The target is a peptidase M28 domain-containing protein from Candidatus Micrarchaeota.

Target sequence: MPNEGKIIVSVHCDVIWKAARVKFIRKKGRRYYIGNLDNVICVGAVLRSVIPRVKDRRMKFYFTNGEEIDMVGAKKVMRREGRALYIAVDVTQAARKSDVNVEWPQNVNKKELRKVLGRIPKLKVGFKTGHIDETHVYGKRYPTFSLNIPLEGNMHGKSRVSFWKVKRFGLSLVEILRRIRMNYDKICEFKA

Starting minibinder sequence: MIRELRDPVAFLRKAVRLNDGIIPVSLSGPEPSGPVVYEDDDGRLRRARVFLRADGRWYIEDL

Backbone model:
């Protein structure tokens, strides 16, 4: 059956800080999250916006530990799930004007990926590679890329992102994941 | 007893270390992904299932 391959979405939720701090602030009439947003902001977006709206029986979500230290969680996910498309959801400093940034495509048809994701009406998708993430584990064997939210400030320290941008990121992920499902066979390049 | 998980983000971030570094979450459906170990308010380890209901909210039920 076409486009029925397994999709694994992983979101690291490591606590780098003793107590990760996320606060709401209002500045110039807009609400922002500020603080240590890596990767709590993505965990929130996936839990509140993505999982409730995705209806894909061949898609599984993992919350992982150890991404910031040797990527232990990602290694366990890959051993457990095997043959699949692996999508990491993370923060980035790249492509700050985009709604979602695609990073580190490996074992995928990059031309098809750009066509599928770069042509979504009213959605700004970037294709700029940033810092190393869990895809470096998955990419050793399997098709993978990350779908990242651009942050203002230092993503490994104090950063900022608007409430609206986080909500839009989550909703954008739902549409992106649907299009990835519909084009799975064109996107994925499994090794023999 | 089923109860609402009011802060699922905080819950998962604490629980992931207690679950061999990964927590699988199944989508809405008949099959849960398996039990999640967490620490209750008294410091005791408990096993629970964590699931999403049709109202869009997250729930927890001790096993």
């Amino acid at each position: 059956m076409p486009n029925e391959g397994k999709i694994i979405v992983s979101v690291h939720c490591d606590v780098i800080w003793k107590a990760a701090r996320v606060k709401f602030i209002r500045k110039k009439g807009r609400r922002y999250y500020i603080g240590n947003l890596d990767n709590v902001i993505c965990v929130g977006a996936v839990l509140r916006s993505v999982i409730p709206r995705v209806k894909d029986r061949r898609m599984k979500f993992y919350f992982t530990n150890g991404e910031e230290i040797d990527m232990v969680g990602a290694k366990k996910v890959m051993r457990r799930e095997g043959r699949a498309l692996y999508i990491a959801v993370d923060v980035t400093q790249a492509a700050r004007k985009s709604d979602v940034n695609v990073e580190w495509p490996q074992n995928v048809n990059k031309k098809e990926l750009r066509k599928v994701l770069g042509r979504i009406p009213k959605l700004k998708v970037g294709f700029k590679t940033g810092h190393i993430d869990e895809t470096h584990v998955y990419g050793k064997r399997y098709p993978t890329f990350s779908l990242n939210i651009p942050l203002e400030g230092n993503m490994h320290g104090k950063s900022r992102v608007s409430f609206w941008k986080v909500k839009r990121f989550g909703l954008s992920l739902v549409e992106i994941l649907r299009r990835i499902r519909m084009n799975y066979d064109k996107i994925c390049e499994f090794k023999a | 007893m089923i109860r609402e998980l009011r802060d699922p983000v905080a819950f998962l971030r604490k629980a992931v270390r207690l679950n061999d570094g990964i927590i699988p979450v199944s989508l809405s459906g008949p099959e849960p992904s398996g039990p999640v170990v967490y620490e209750d308010d008294d410091g005791r380890l408990r096993r629970a299932r964590v699931f999403l209901r049709a109202d869009g909210r997250w729930y927890i039920e001790d096993l």

All structures and binding effects described here, however plausible, are computed predictions rather than measurements.

## Candidate 1: p.Arg13Asp

Once p.Arg13Asp is introduced, the binder is predicted to hold the target more loosely. Arg13, in the binder's first helix, lies against target Val40, whereas aspartate only grazes target Cys13. A short, charged side chain probably suits this nonpolar spot poorly. The starting design remains the template, the best design so far.

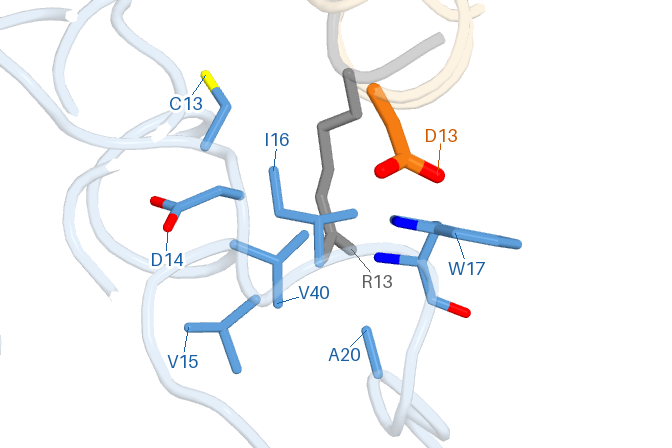
Binder p.Arg13Asp near target Cys13 and Val40, with the old side chain gray, the new one orange and target residues blue. Throughout, dashed lines are the polar contacts of just the one model drawn; the text follows the consensus of the predictions, so the two can differ.

## Candidate 2: p.Trp58Ile

Here p.Trp58Ile sharply lowers predicted binding. Trp58, on the binder's fourth strand, covers target Leu47 and Ile51 and hydrogen-bonds to the Leu47 backbone. Isoleucine offers neither a broad ring nor a side-chain donor, which may explain the loss, but the variant cannot be placed reliably on the target. Trp58 stays.

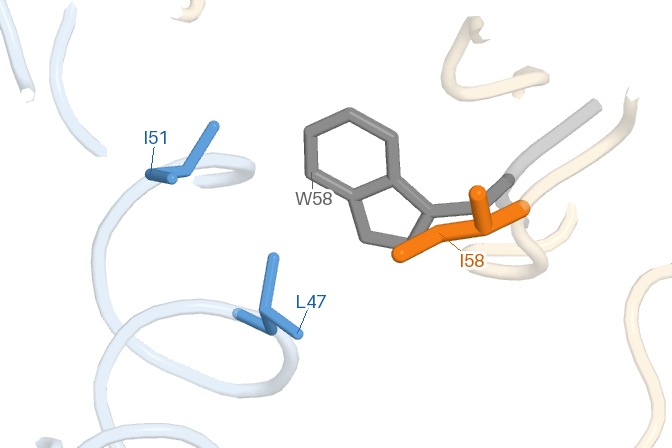
Binder p.Trp58Ile beside target Leu47 and Ile51.

## Candidate 3: p.Trp58Phe

For the p.Trp58Phe variant, the modelled interface binds worse. Phenylalanine still meets target Leu47 and Ile51 but cannot make the hydrogen bond. The penalty is milder than with isoleucine, suggesting that both the aromatic surface and the indole NH matter. The template keeps tryptophan.

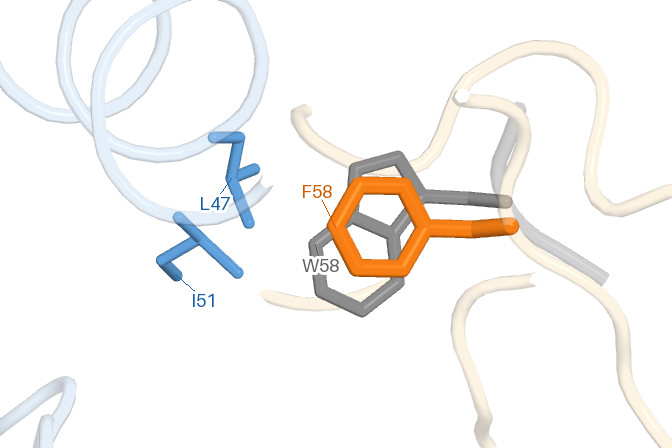
Binder p.Trp58Phe with target Leu47 and Ile51.

## Candidate 4: p.Leu12Glu

Predicted affinity following p.Leu12Glu decreases relative to the template. In the binder's first helix, either side chain touches target Leu47 and Phe63. The likely cost is chemical: a carboxylate gives up water to sit against hydrophobic groups that cannot compensate it. The substitution is dropped.

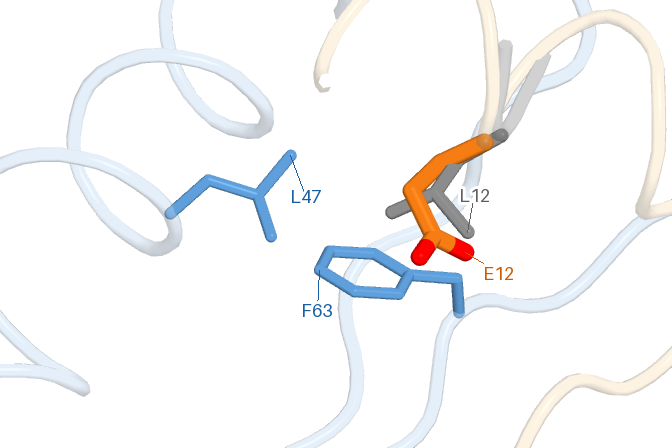
Binder p.Leu12Glu next to target Leu47 and Phe63.

## Candidate 5: p.Val16Lys

According to the structural model, p.Val16Lys greatly decreases binding. Val16, further along the same binder helix, nestles against target Thr64 and Asn65. A long, charged lysine may not fit there, although the variant's placement is too uncertain to show its contacts. Valine is retained.

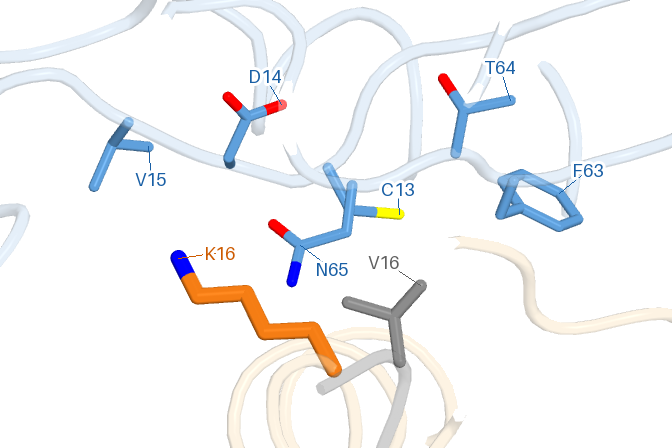
Binder p.Val16Lys near target Phe63, Thr64 and Asn65.

## Candidate 6: p.Leu12Ile

With p.Leu12Ile in place, the binder is expected to bind more tightly. Isoleucine keeps leucine's contacts with target Leu47 and Phe63. Elsewhere, binder Asp20 stops packing against target Lys76, and binder Leu27 loses target Ile51. These contacts do not explain the gain, though the differently branched hydrophobic side chain may fit better. This candidate becomes the template.

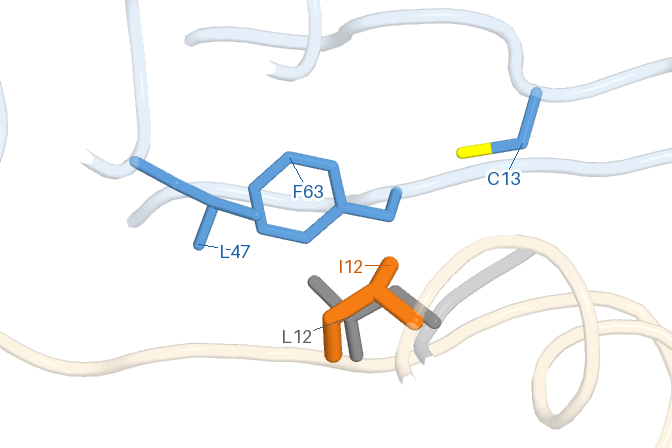
Binder p.Leu12Ile beside target Leu47 and Phe63.

## Candidate 7: p.Asp20Ala

Here p.Asp20Ala lowers computed binding. Asp20, in the loop after the binder's first helix, forms a salt bridge and a backbone hydrogen bond with target Lys76. Alanine preserves only the hydrogen bond, so the missing charge pair is the probable cause. Asp20 stays.

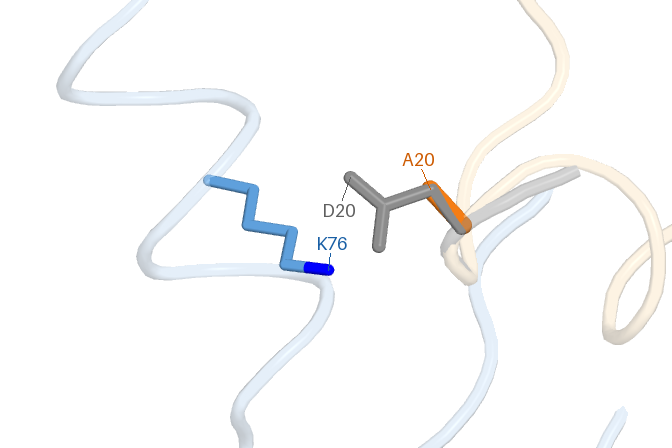
Binder p.Asp20Ala facing target Lys76.

## Candidate 8: p.Ser28Thr

For the p.Ser28Thr variant, the interface is predicted to bind about the same. Binder loop residue Ser28 only brushes target Arg57, and threonine makes no lasting target contact. Exchanging small hydroxyl side chains seems to matter little here, and the template is unchanged.

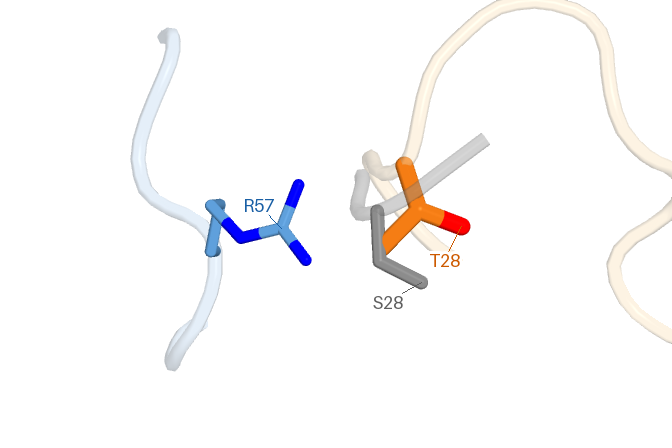
Binder p.Ser28Thr near target Arg57.

## Candidate 9: p.Pro35Glu

Against the template, modelled affinity following p.Pro35Glu increases greatly. Neither proline nor glutamate at this site on the binder's second strand touches the target consistently. Other binder residues shift: Arg13 gains target Cys13, Asp20 packs against target Lys76 again, and Ser28 forms a backbone hydrogen bond with target Arg57, while Ile12 loses target Leu47.

The effect therefore appears indirect. Replacing proline frees the backbone and restores an amide NH, which may help the binder present its binding face. The new template carries p.Leu12Ile + p.Pro35Glu.

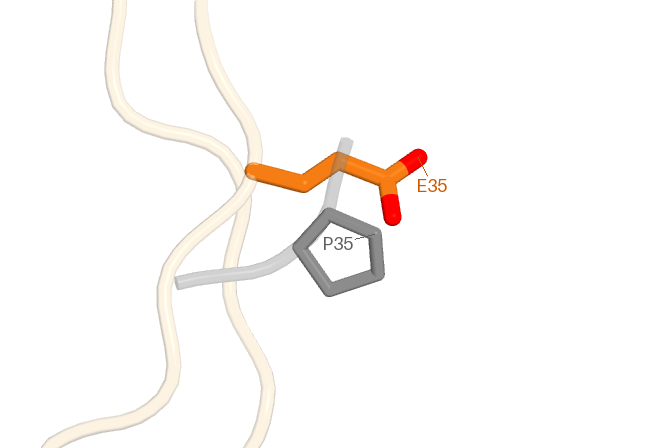
Binder p.Pro35Glu, with no target residue close enough to be drawn.

## Candidate 10: p.Ile12Tyr

In the structural model, p.Ile12Tyr leaves binding essentially unaffected. Ile12 now touches only target Phe63; tyrosine also reaches target Leu47, but binder Arg13 loses target Cys13. The site apparently accommodates a larger, mostly nonpolar side chain without rewarding it. Ile12 is kept.

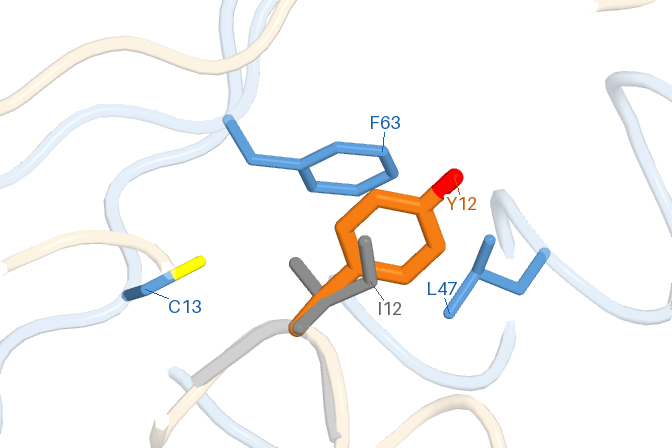
Binder p.Ile12Tyr among target Cys13, Leu47 and Phe63.

## Candidate 11: p.Arg13Val

Once p.Arg13Val is introduced, the binder is predicted to bind much as before. Arginine contacts target Cys13 and Val40, while valine keeps only Cys13. Neither length nor positive charge seems essential, so aspartate's earlier penalty may reflect its carboxylate. The template is unchanged.

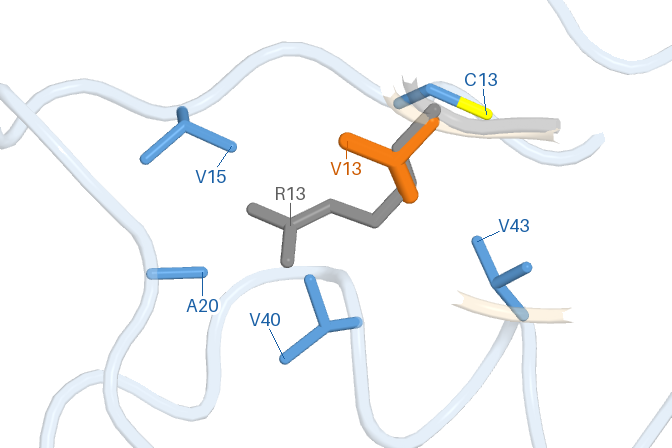
Binder p.Arg13Val near target Cys13 and Val40.

## Candidate 12: p.Arg13Met

Here p.Arg13Met keeps predicted binding steady. Methionine retains target Cys13 and Val40 and adds Val43, while binder Ile12 regains target Leu47. A flexible hydrophobic chain plausibly suits these neighbours, yet it brings no clear advantage and is not carried forward.

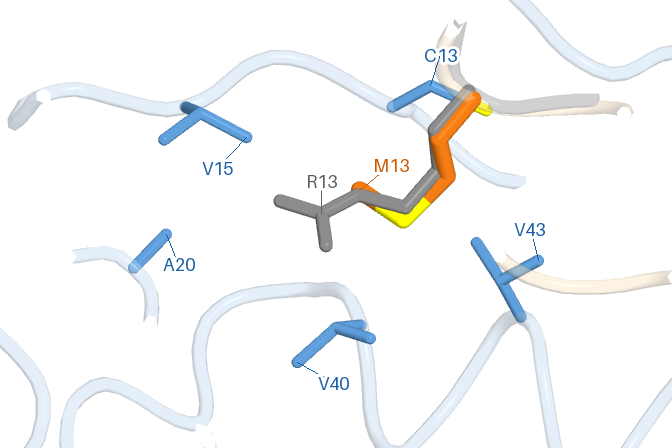
Binder p.Arg13Met with target Cys13, Val40 and Val43.

## Candidate 13: p.Arg13Trp

For the p.Arg13Trp variant, the computed interface binds no differently overall. Besides target Cys13 and Val40, the indole reaches target Asp14, Val15, Asn39 and Val43, and binder Ile12 again meets target Leu47. Covering polar groups may offset the extra packing; a wider footprint need not mean higher predicted affinity. Arg13 remains.

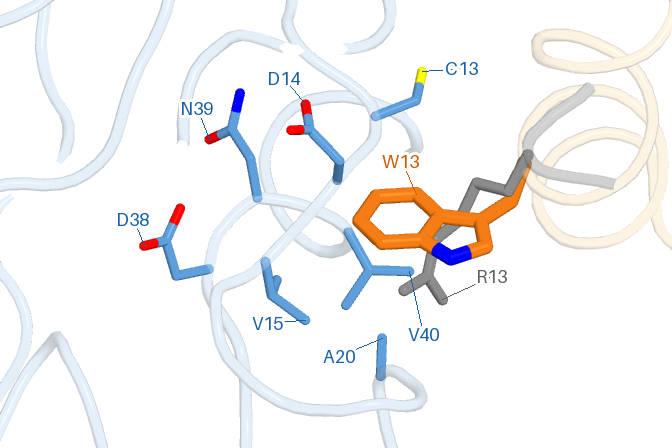
Binder p.Arg13Trp among target Cys13, Asp14, Val15, Asn39 and Val40.

## Candidate 14: p.Arg17Lys

Expected affinity following p.Arg17Lys stays near that of the template. At this position in the binder's first helix, both side chains merely skim target Asn65. Conserving the charge at such a marginal contact probably changes little, and arginine is kept.

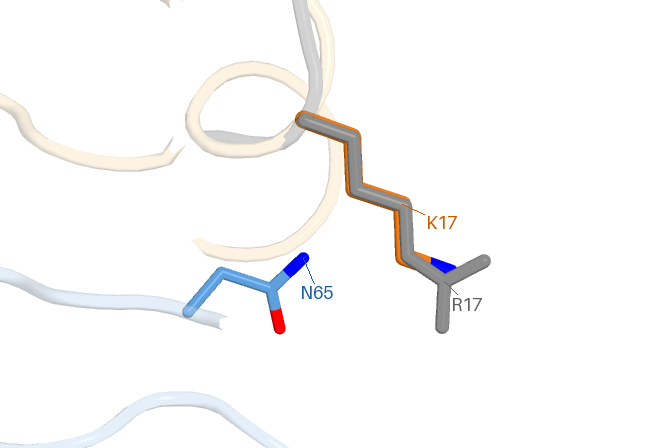
Binder p.Arg17Lys near target Asn65.

## Candidate 15: p.Ser28Trp

According to the structural model, p.Ser28Trp decreases binding. In the current template, Ser28 makes a backbone hydrogen bond with target Arg57; tryptophan loses it and scarcely touches that residue. Unlike the small threonine tried earlier, a bulky ring may displace the binder's loop. Serine stays.

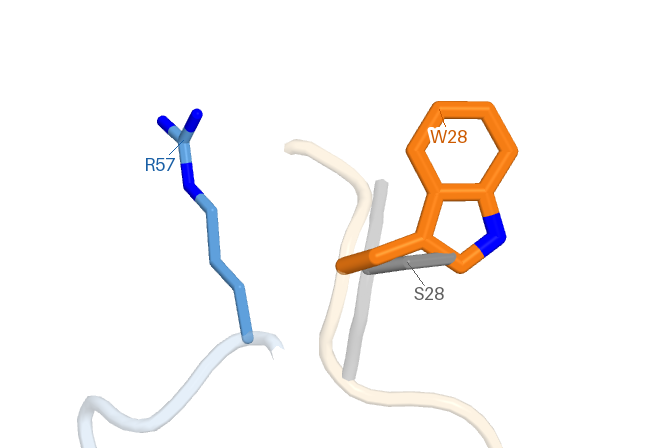
Binder p.Ser28Trp beside target Arg57.

## Candidate 16: p.Ile23Ser

With p.Ile23Ser in place, the binder is predicted to bind far more loosely. Ile23, on the binder's first strand, pairs backbone to backbone with target Phe63, and serine does too, so target contacts do not explain the drop. Isoleucine favors strand conformations and may support the binder's own core, jobs that serine does less well. The template keeps Ile23.

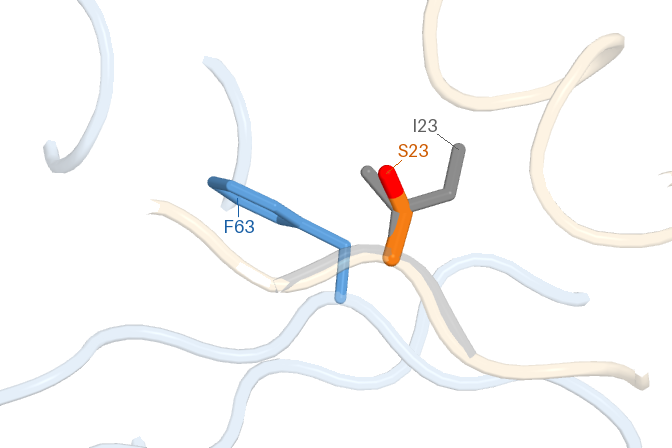
Binder p.Ile23Ser alongside target Phe63.

## Candidate 17: p.Gly21Ser

Here p.Gly21Ser leaves modelled binding roughly level. Gly21, in the loop leading into that binder strand, shares a backbone hydrogen bond with target Asn65. Serine preserves it and also rests against Asn65. There seems to be room for a small side chain, but without evident benefit, so glycine remains.

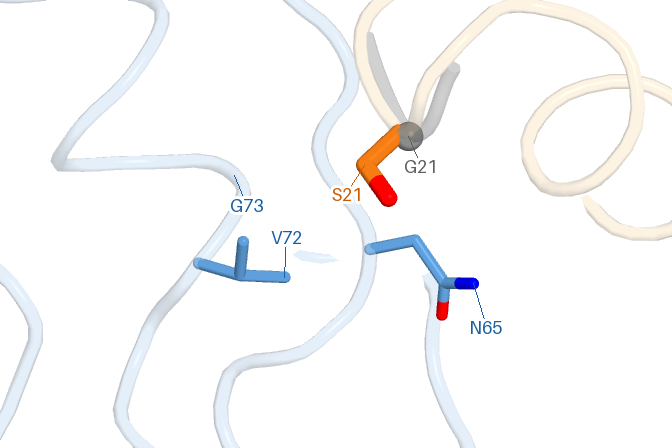
Binder p.Gly21Ser near target Asn65, Val72 and Gly73.

## Candidate 18: p.Ile12Met

For the p.Ile12Met variant, the interface is expected to bind about as well as the template's. Like tyrosine, methionine keeps target Phe63 and adds target Leu47, while binder Arg13 loses target Cys13. This again suggests that several hydrophobic shapes can serve here. Isoleucine is retained.

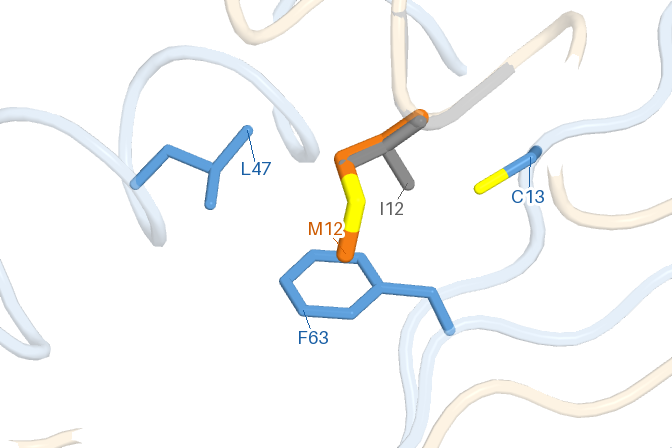
Binder p.Ile12Met among target Cys13, Leu47 and Phe63.

## The resulting design and its lessons

The best design overall carries p.Leu12Ile + p.Pro35Glu. It has a confidently modelled interface and is predicted to bind far better than the starting design.

Final binder sequence: MIRELRDPVAFIRKAVRLNDGIIPVSLSGPEPSGEVVYEDDDGRLRRARVFLRADGRWYIEDL

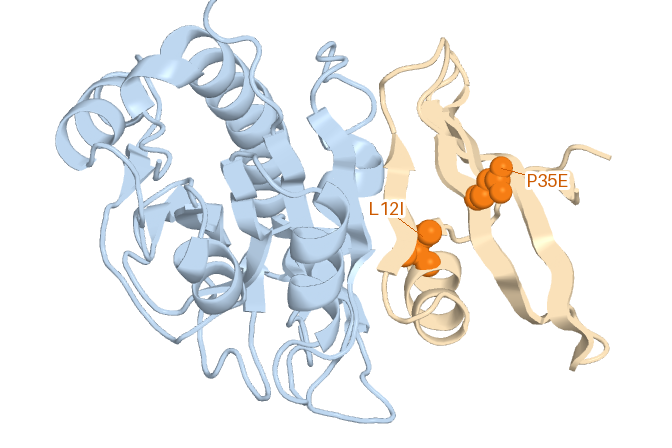
The whole final complex, with the target pale blue, the binder pale orange and the side chains that differ from the start as orange spheres.

The predictions favor a binder that pairs with the target's strand and covers the hydrophobic surface beside it. Binder Gly21, Ile23 and Val25 make backbone hydrogen bonds with target Asn65, Phe63 and Phe61, respectively. Position 23 does much better with isoleucine than serine, although both make that bond. Nearby, binder Ile22 lies against target Tyr62, Gly73, Lys76 and Val77, and binder Leu27 against target Val54 and Phe61, though neither was varied.

Around this strand, the models favor tryptophan at binder position 58, to cover target Leu47 and Ile51 and bond to the Leu47 backbone, and aspartate at 20, to pair with target Lys76. Binder position 12 suits a hydrophobic side chain against target Phe63: isoleucine improves on leucine, and tyrosine or methionine does about as well as isoleucine. Position 16 prefers compact valine to lysine beside target Thr64 and Asn65, while position 13 accepts arginine, valine, methionine or tryptophan. Away from the interface, glutamate is strongly favored over proline at 35.

The predictions argue against acidic side chains at binder positions 12 and 13, bulk at 28, and giving up the indole at 58 or the salt bridge at 20. Adding contacts alone is no assurance of tighter predicted binding.